The target is the ribosomal silencing factor RsfS from Bacteroidota: MAKRKRLADDQTILQAIIEAMHEKKAVDILTINFSEIKNTIYDYFVICSGMNKPQVEAISDSVYGKLRKTYSLHPQAIEGIQNAEWILLDYGSIVVHIFMEYTRKFYRLEDLWADAKLNYYDNLV

The starting binder was a nanobody of 121 residues: DVQLVESGGGLVQPGGSLRLSCAASGFTSRIQLMGWFRQAPGKEREFIGAIYWSSDRTYYEVSEKGRFTISRDNSKNTLYLQMNSLRPEDTAVYYCAASLRIGPEHYFDYWGQGTLVTVSS

Predicted complex (target, then binder):
């Protein structure tokens, strides 16, 4: 009974997000780990790309649905759905970023923190 | 809470330059992004550009091609807007804004009260 488990741990949630991204053939999936960055409210970003706007939307829906169904997790905020060039799902300490490819190259979020650890995931699309 | 105070506005002749400052105070350690906006009379507030607070990387609205430069002083919690080759259509109230998050919709949580820039002969 007693569990910490009302809360899925970060790694379990990250894995579910990455699986949901793979299910919709997202590419260039990576995580940013903020464990060594002072004064940030985040633990992780999870970032991926889609090739077109419908795919960006589908990836967003896949992540949202998987976390809702598996862990009863709901984002605190969702941004960018109307345009679908950059959709953000804010799960508090974990933030999911889903980009059109050129928009990702414009913002280059993964390059903003020199001390953050990046982990890249296999692109099985 | 974060408080933002703009300064440096005033009257300037066409072709002139002006540097605006924005001093941030209060709970500034969580700021992720700071930006500049302007609002000309009778128009909607317009995004100029932003800087990521963890680095010096900037980005600008496409229409602000090279005349304006955003920078910061790492030691002072101060944001700058350098405006060059000013024109009468740059007349506006200029606002500093800060966000506690990075996202596509540029939602800014904190705003200054603005500083007026008038470009006229």
């Amino acid at each position: 009974m007693a569990k910490r488990k009302r809360l899925a741990d970060d790694q379990t949630i990250l894995q579910a997000i990455i699986e949901a991204m793979h299910e919709k053939k997202a590419v260039d999936i990576l995580t940013i780990n903020f464990s060594e960055i002072k004064n940030t409210i985040y633990d992780y970003f999870v970032i991926c790309s889609g090739m077109n706007k419908p795919q960006v939307e589908a990836i967003s829906d896949s992540v949202y649905g998987k976390l809702r169904k598996t862990y009863s997790l709901h984002p605190q905020a969702i941004e960018g759905i109307q345009n679908a060039e950059w959709i953000l799902l804010d799960y508090g300490s974990i933030v999911v970023h889903i980009f059109m490819e050129y928009t990702r190259k414009f913002y280059r979020l993964e390059d903003l923190w020199a001390d953050a650890k990046l982990n890249y995931y296999d692109n099985l699309v | 809470d974060v408080q933002l105070v703009e300064s440096g506005g005033g009257l300037v002749q066409p072709g002139g330059s002006l540097r605006l400052s924005c001093a941030a105070s209060g709970f500034t350690s969580r700021i992720q992004l700071m930006g500049w906006f302007r609002q000309a009379p009778g128009k909607e507030r317009e995004f100029i550009g932003a800087i990521y607070w963890s680095s010096d990387r900037t980005y600008y609205e496409v229409s602000e091609k090279g005349r304006f430069t955003i920078s910061r002083d790492n030691s002072k919690n101060t944001l700058y807007l350098q405006m060059n080759s000013l024109r009468p259509e740059d007349t506006a109230v200029y606002y500093c804004a800060a966000s506690l998050r990075i996202g596509p919709e540029h939602y800014f949580d904190y705003w200054g009260q603005g500083t007026l820039v008038t470009v006229s002969s």

The site had two main parts. The binder's CDR2 loop lay along a helix and loop running from target F106 to W113, while CDR3 covered a strand surface bearing target E79, W86 and L88. CDR1 also reached target N39. Residues are numbered sequentially along each chain, not by an antibody scheme. All structures and outcomes here came from computation, and none from an assay. Each variant was built on and compared with the best design so far, called the reference.

The first mutation was E105R in CDR3, where the glutamate lay against target E79 and hydrogen-bonded to the backbone of target G80. Modeling suggested that it loosened binding, and it was dropped. The arginine could not be placed reliably, so no contacts explained the loss. A positive charge near an acidic target residue was evidently no guarantee of a predicted gain.

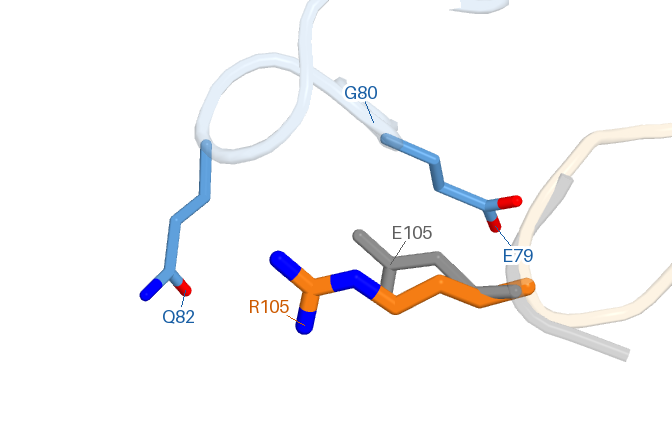
E105R beside target E79, G80 and Q82, with the old side chain in gray, the new one in orange and target residues in blue. Only one of the repeated predictions is pictured each time, with dashes for its possible hydrogen bonds; some don't hold up in repeat predictions, and the text doesn't count them.

S54G removed a CDR2 side chain from a residue that touched target W113 and hydrogen-bonded to it. The predicted hold was about the same, and serine stayed. Glycine made no consistent contact with the target, which suggested that the serine's interactions contributed little in this design.

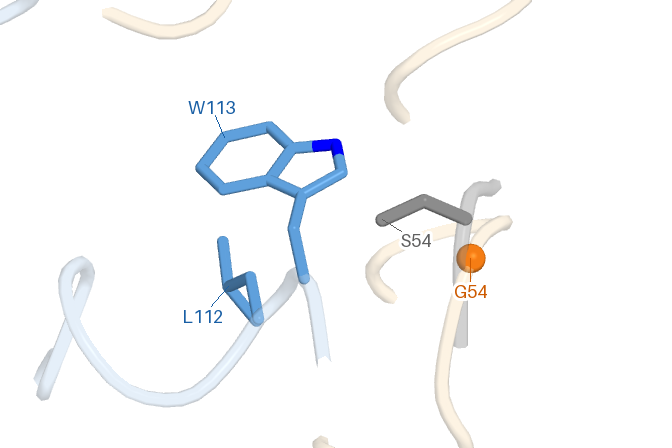
S54G beside target L112 and W113.

G103F replaced a CDR3 glycine that only grazed target E79, W86 and L88. The variant showed a loss in predicted affinity and was set aside. Its binding geometry was uncertain. The loop may have lacked room for a ring, or needed a backbone shape that glycine adopts most easily.

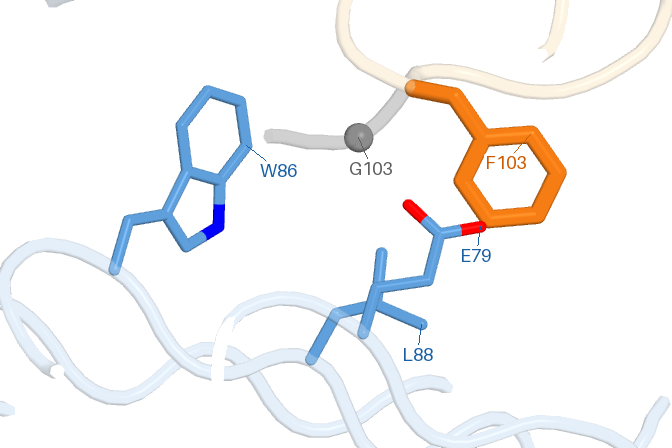
G103F laid onto the reference pose, with target E79, W86 and L88.

S29L and R57W came together. In CDR1, S29 touched target N39. In CDR2, R57 hydrogen-bonded to the backbone of target Y107 and R108 and lay against R108 and L112, bringing two positive charges close. The modeled complex suggested much tighter binding, and this variant became the reference.

Binder L29 still touched target N39. Binder W57 rested against target Y107 and R108 and hydrogen-bonded to the backbone of F106 and Y107. Nearby, binder Y52 gained contacts with target Y107 and D111, including a hydrogen bond to the Y107 backbone. Trading charge repulsion for aromatic packing was a plausible cause, although this variant could not separate the two mutations.

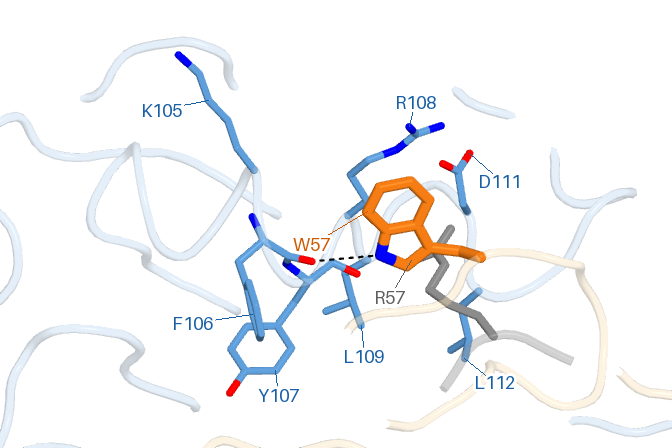
R57W beside the target stretch that includes F106, Y107, R108 and D111.

S55N changed a CDR2 serine that hydrogen-bonded to the backbone of target D111. The predicted hold was far looser, so serine was retained. Asparagine touched target L112 instead of making that bond. Binder Y52 lost its packing with target Y107 and D111, and binder W57 its bond to the target F106 backbone, although binder S54 and I102 gained contacts. The longer side chain probably shifted the way CDR2 sat.

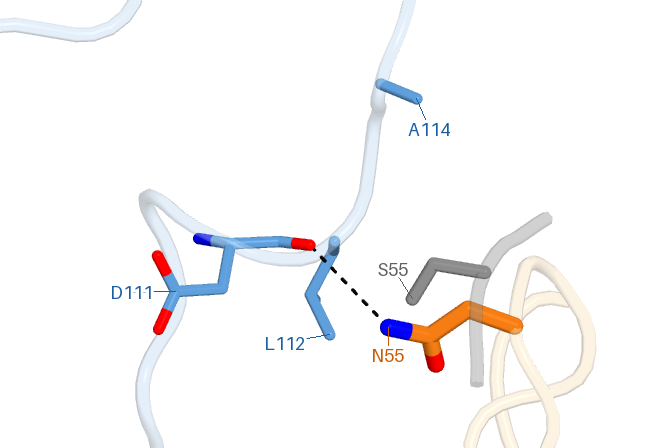
S55N beside target D111, L112 and A114.

E105R was then tried in the current reference, where the glutamate still lay against target E79. Predicted affinity fell sharply, and the mutation was discarded. Again no dependable bound structure emerged, so the changes in CDR1 and CDR2 had not made arginine tolerable here.

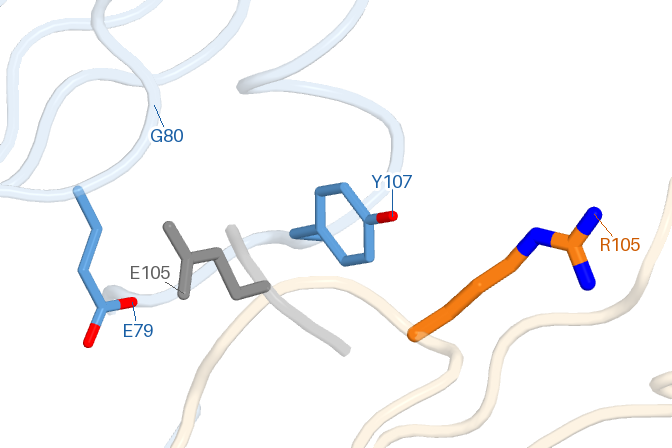
E105R laid onto the reference pose, with target E79, G80 and Y107.

L29H put a polar ring in place of the CDR1 leucine touching target N39. Modeling suggested essentially unchanged binding, and leucine stayed. Histidine touched N39 as serine and leucine had. This tolerance hinted that position 57 had mattered more in the earlier double mutation.

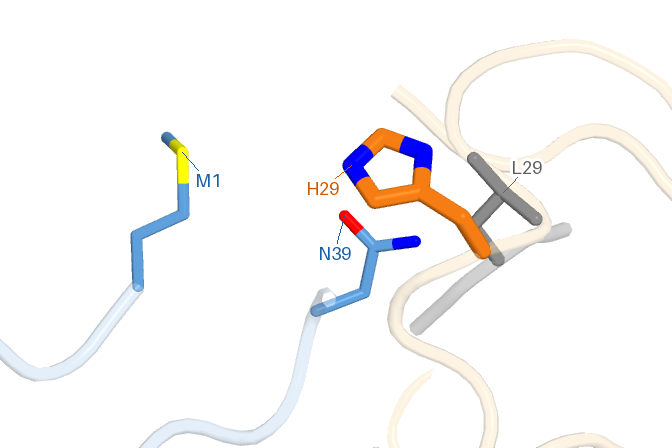
L29H beside target M1 and N39.

E105K placed lysine at the CDR3 position adjoining target E79. The computed hold was much weaker, and the reference stood. The model gave no trustworthy placement for lysine. Since both basic residues had fared poorly, their charge or length was a likely problem, though the contacts did not show why.

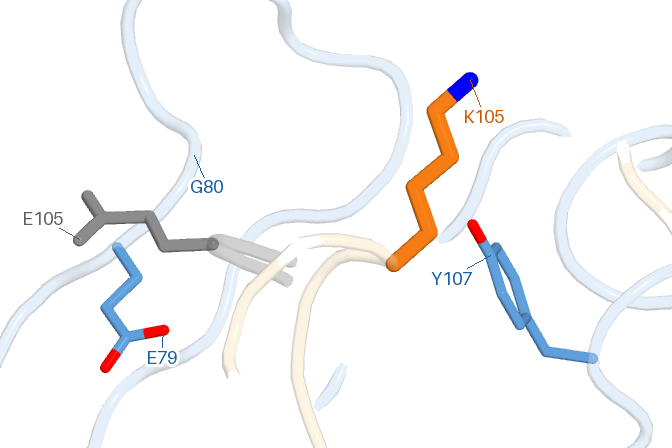
E105K laid onto the reference pose, with target E79, G80 and Y107.

R101N and P104N changed CDR3 together. Binder R101 formed a salt bridge with target E79, and binder P104 nestled against target E79, G80, W86 and L88. The variant showed a large loss in predicted affinity and was dropped. Neither asparagine could be located with confidence. Losing the charge pair, the proline's nonpolar surface or its backbone rigidity could each have been responsible.

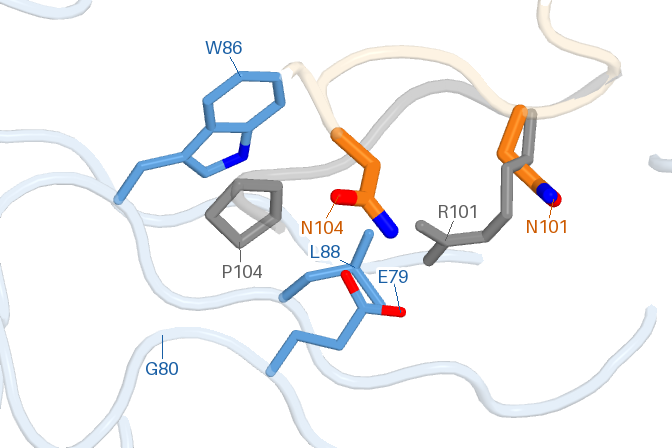
R101N and P104N laid onto the reference pose, with target E79, G80, W86 and L88.

H106F altered a CDR3 histidine that had no persistent contact with the target. The modeled complex suggested far looser binding, so histidine remained. Phenylalanine reached target Y107, but binder Y59 lost its contact with that residue and binder W57 lost its bond to the same residue's backbone. Binder Y52 also parted from target D111. The new contact seemingly came at the expense of more useful ones in CDR2.

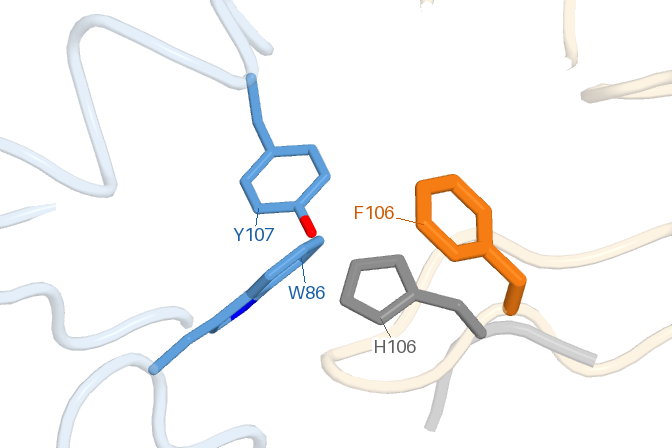
H106F beside target W86 and Y107.

W57Y exchanged aromatic residues in CDR2, where tryptophan lay against target Y107 and R108 and bonded to the backbone of F106 and Y107. The predicted hold was tighter, and this variant became the reference. Tyrosine kept the packing and the F106 bond, gave up the Y107 bond and added contact with target D111. Its smaller ring may have fitted this stretch better, despite the lost hydrogen bond.

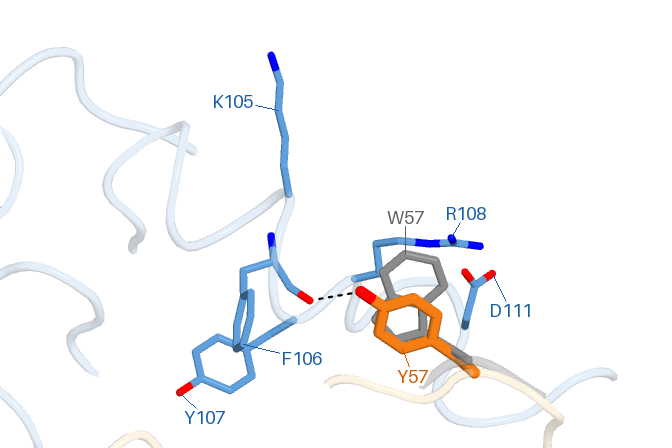
W57Y beside target K105, F106, Y107, R108 and D111.

L29M and P104L replaced the CDR1 leucine next to target N39 and the CDR3 proline seated against target E79, G80, W86 and L88. Predicted affinity dropped steeply, and neither mutation was kept. The bound arrangement was unresolved. Suspicion fell on P104L, because position 29 had tolerated other residues and both variants lacking the proline had fared badly, but the proline was never changed alone.

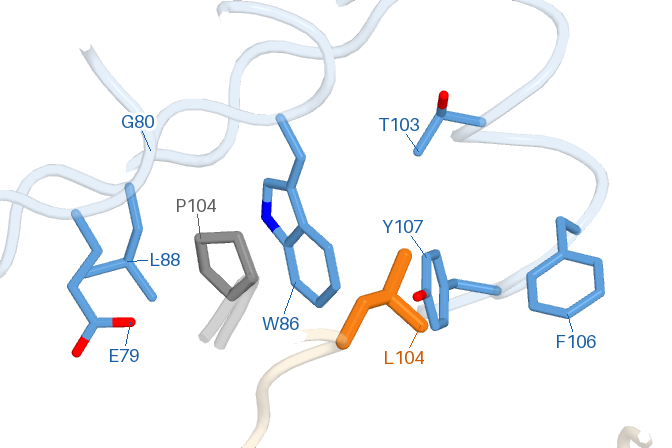
P104L laid onto the reference pose, with target residues including E79, G80, W86 and L88.

S54N changed the CDR2 serine that now touched target W113 and shared a backbone-to-backbone hydrogen bond with target A114. Modeling suggested tighter binding, and the variant became the reference. Asparagine made the same contacts, so these did not explain the gain. Its larger amide may simply have met the tryptophan ring better than serine or glycine could.

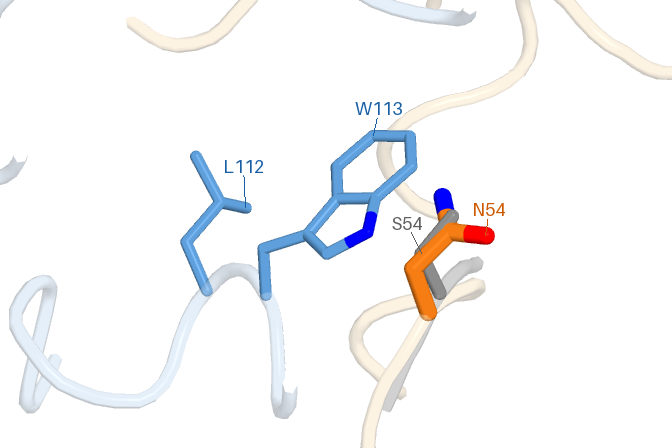
S54N beside target L112 and W113.

Y57R restored the original arginine in place of the tyrosine that touched target Y107, R108 and D111 and bonded to the F106 backbone. The computed hold was far looser, and tyrosine stayed. Arginine recovered its bonds to the backbone of target Y107 and R108 and its packing with R108 and L112, but again sat near the charge of R108. Contacts of binder R30, Y52 and N54 with target M1, D111 and W113, respectively, were lost. This single mutation showed that position 57 mattered in its own right, probably through both charge and aromatic packing.

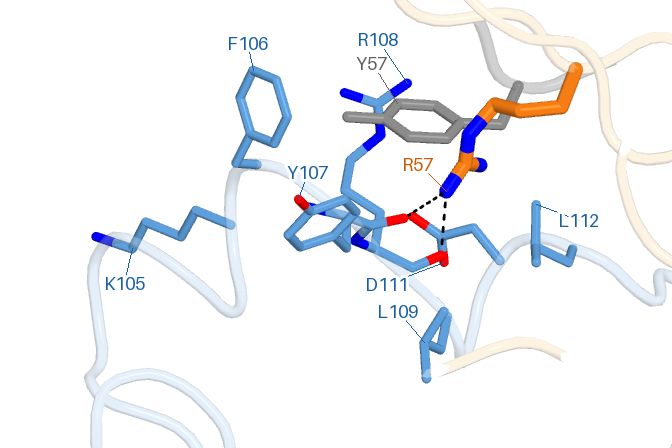
Y57R beside target residues including F106, Y107, R108, D111 and L112.

R30S shortened a CDR1 arginine that rested against target M1. Predicted affinity was on a par with the reference, which kept its arginine. Serine only brushed M1, suggesting that this contact with the end of the target chain was worth little.

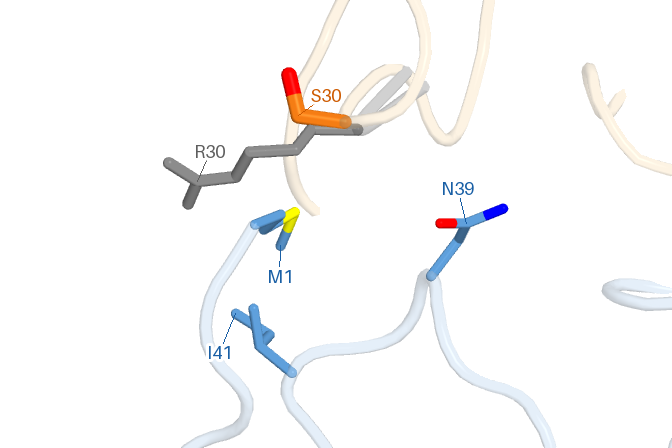
R30S beside target M1, N39 and I41.

I102V trimmed a CDR3 isoleucine lying among target W86, L109 and L112. The modeled complex suggested about the same binding, and isoleucine was retained. Valine still touched target L109 and L112 and met F45 in place of W86, while binder Y57 lost contact with target D111. This hydrophobic patch appeared to accept either branched side chain.

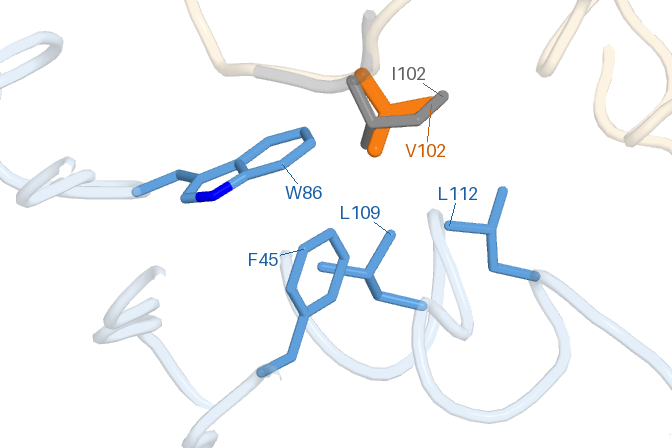
I102V beside target F45, W86, L109 and L112.

The best design overall carried S29L, S54N and R57Y, had a confidently modeled interface, and was predicted to bind far better than the start: DVQLVESGGGLVQPGGSLRLSCAASGFTLRIQLMGWFRQAPGKEREFIGAIYWNSDYTYYEVSEKGRFTISRDNSKNTLYLQMNSLRPEDTAVYYCAASLRIGPEHYFDYWGQGTLVTVSS

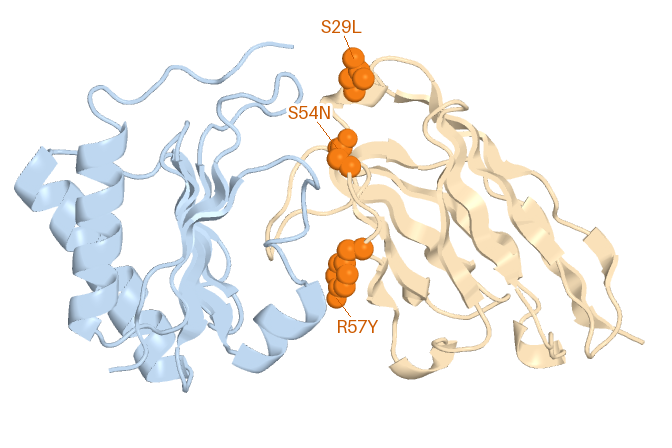
The whole final complex, with the target in pale blue, the binder in pale orange and the side chains that differ from the start as orange spheres.

The predictions favored a binder whose CDR2 fitted closely along target F106 to A114, combining aromatic packing with hydrogen bonds to the target backbone. At binder position 57, beside target R108, they favored a neutral aromatic residue, with tyrosine ahead of tryptophan and far ahead of arginine. They preferred asparagine at 54 and the small serine at 55. Binder Y52 and Y59 lined the same stretch, though neither was varied.

In CDR3, the predictions supported a branched hydrophobic residue at 102, glycine at 103 and glutamate at 105. Keeping P104 and R101 also looked prudent, on the weaker evidence of paired mutations. CDR1 positions 29 and 30 seemed permissive. The changes to avoid, by these predictions, were a positive charge at 57 or 105, a larger residue at 55 or 103, and a phenylalanine at 106 that gained a contact while CDR2 lost its own.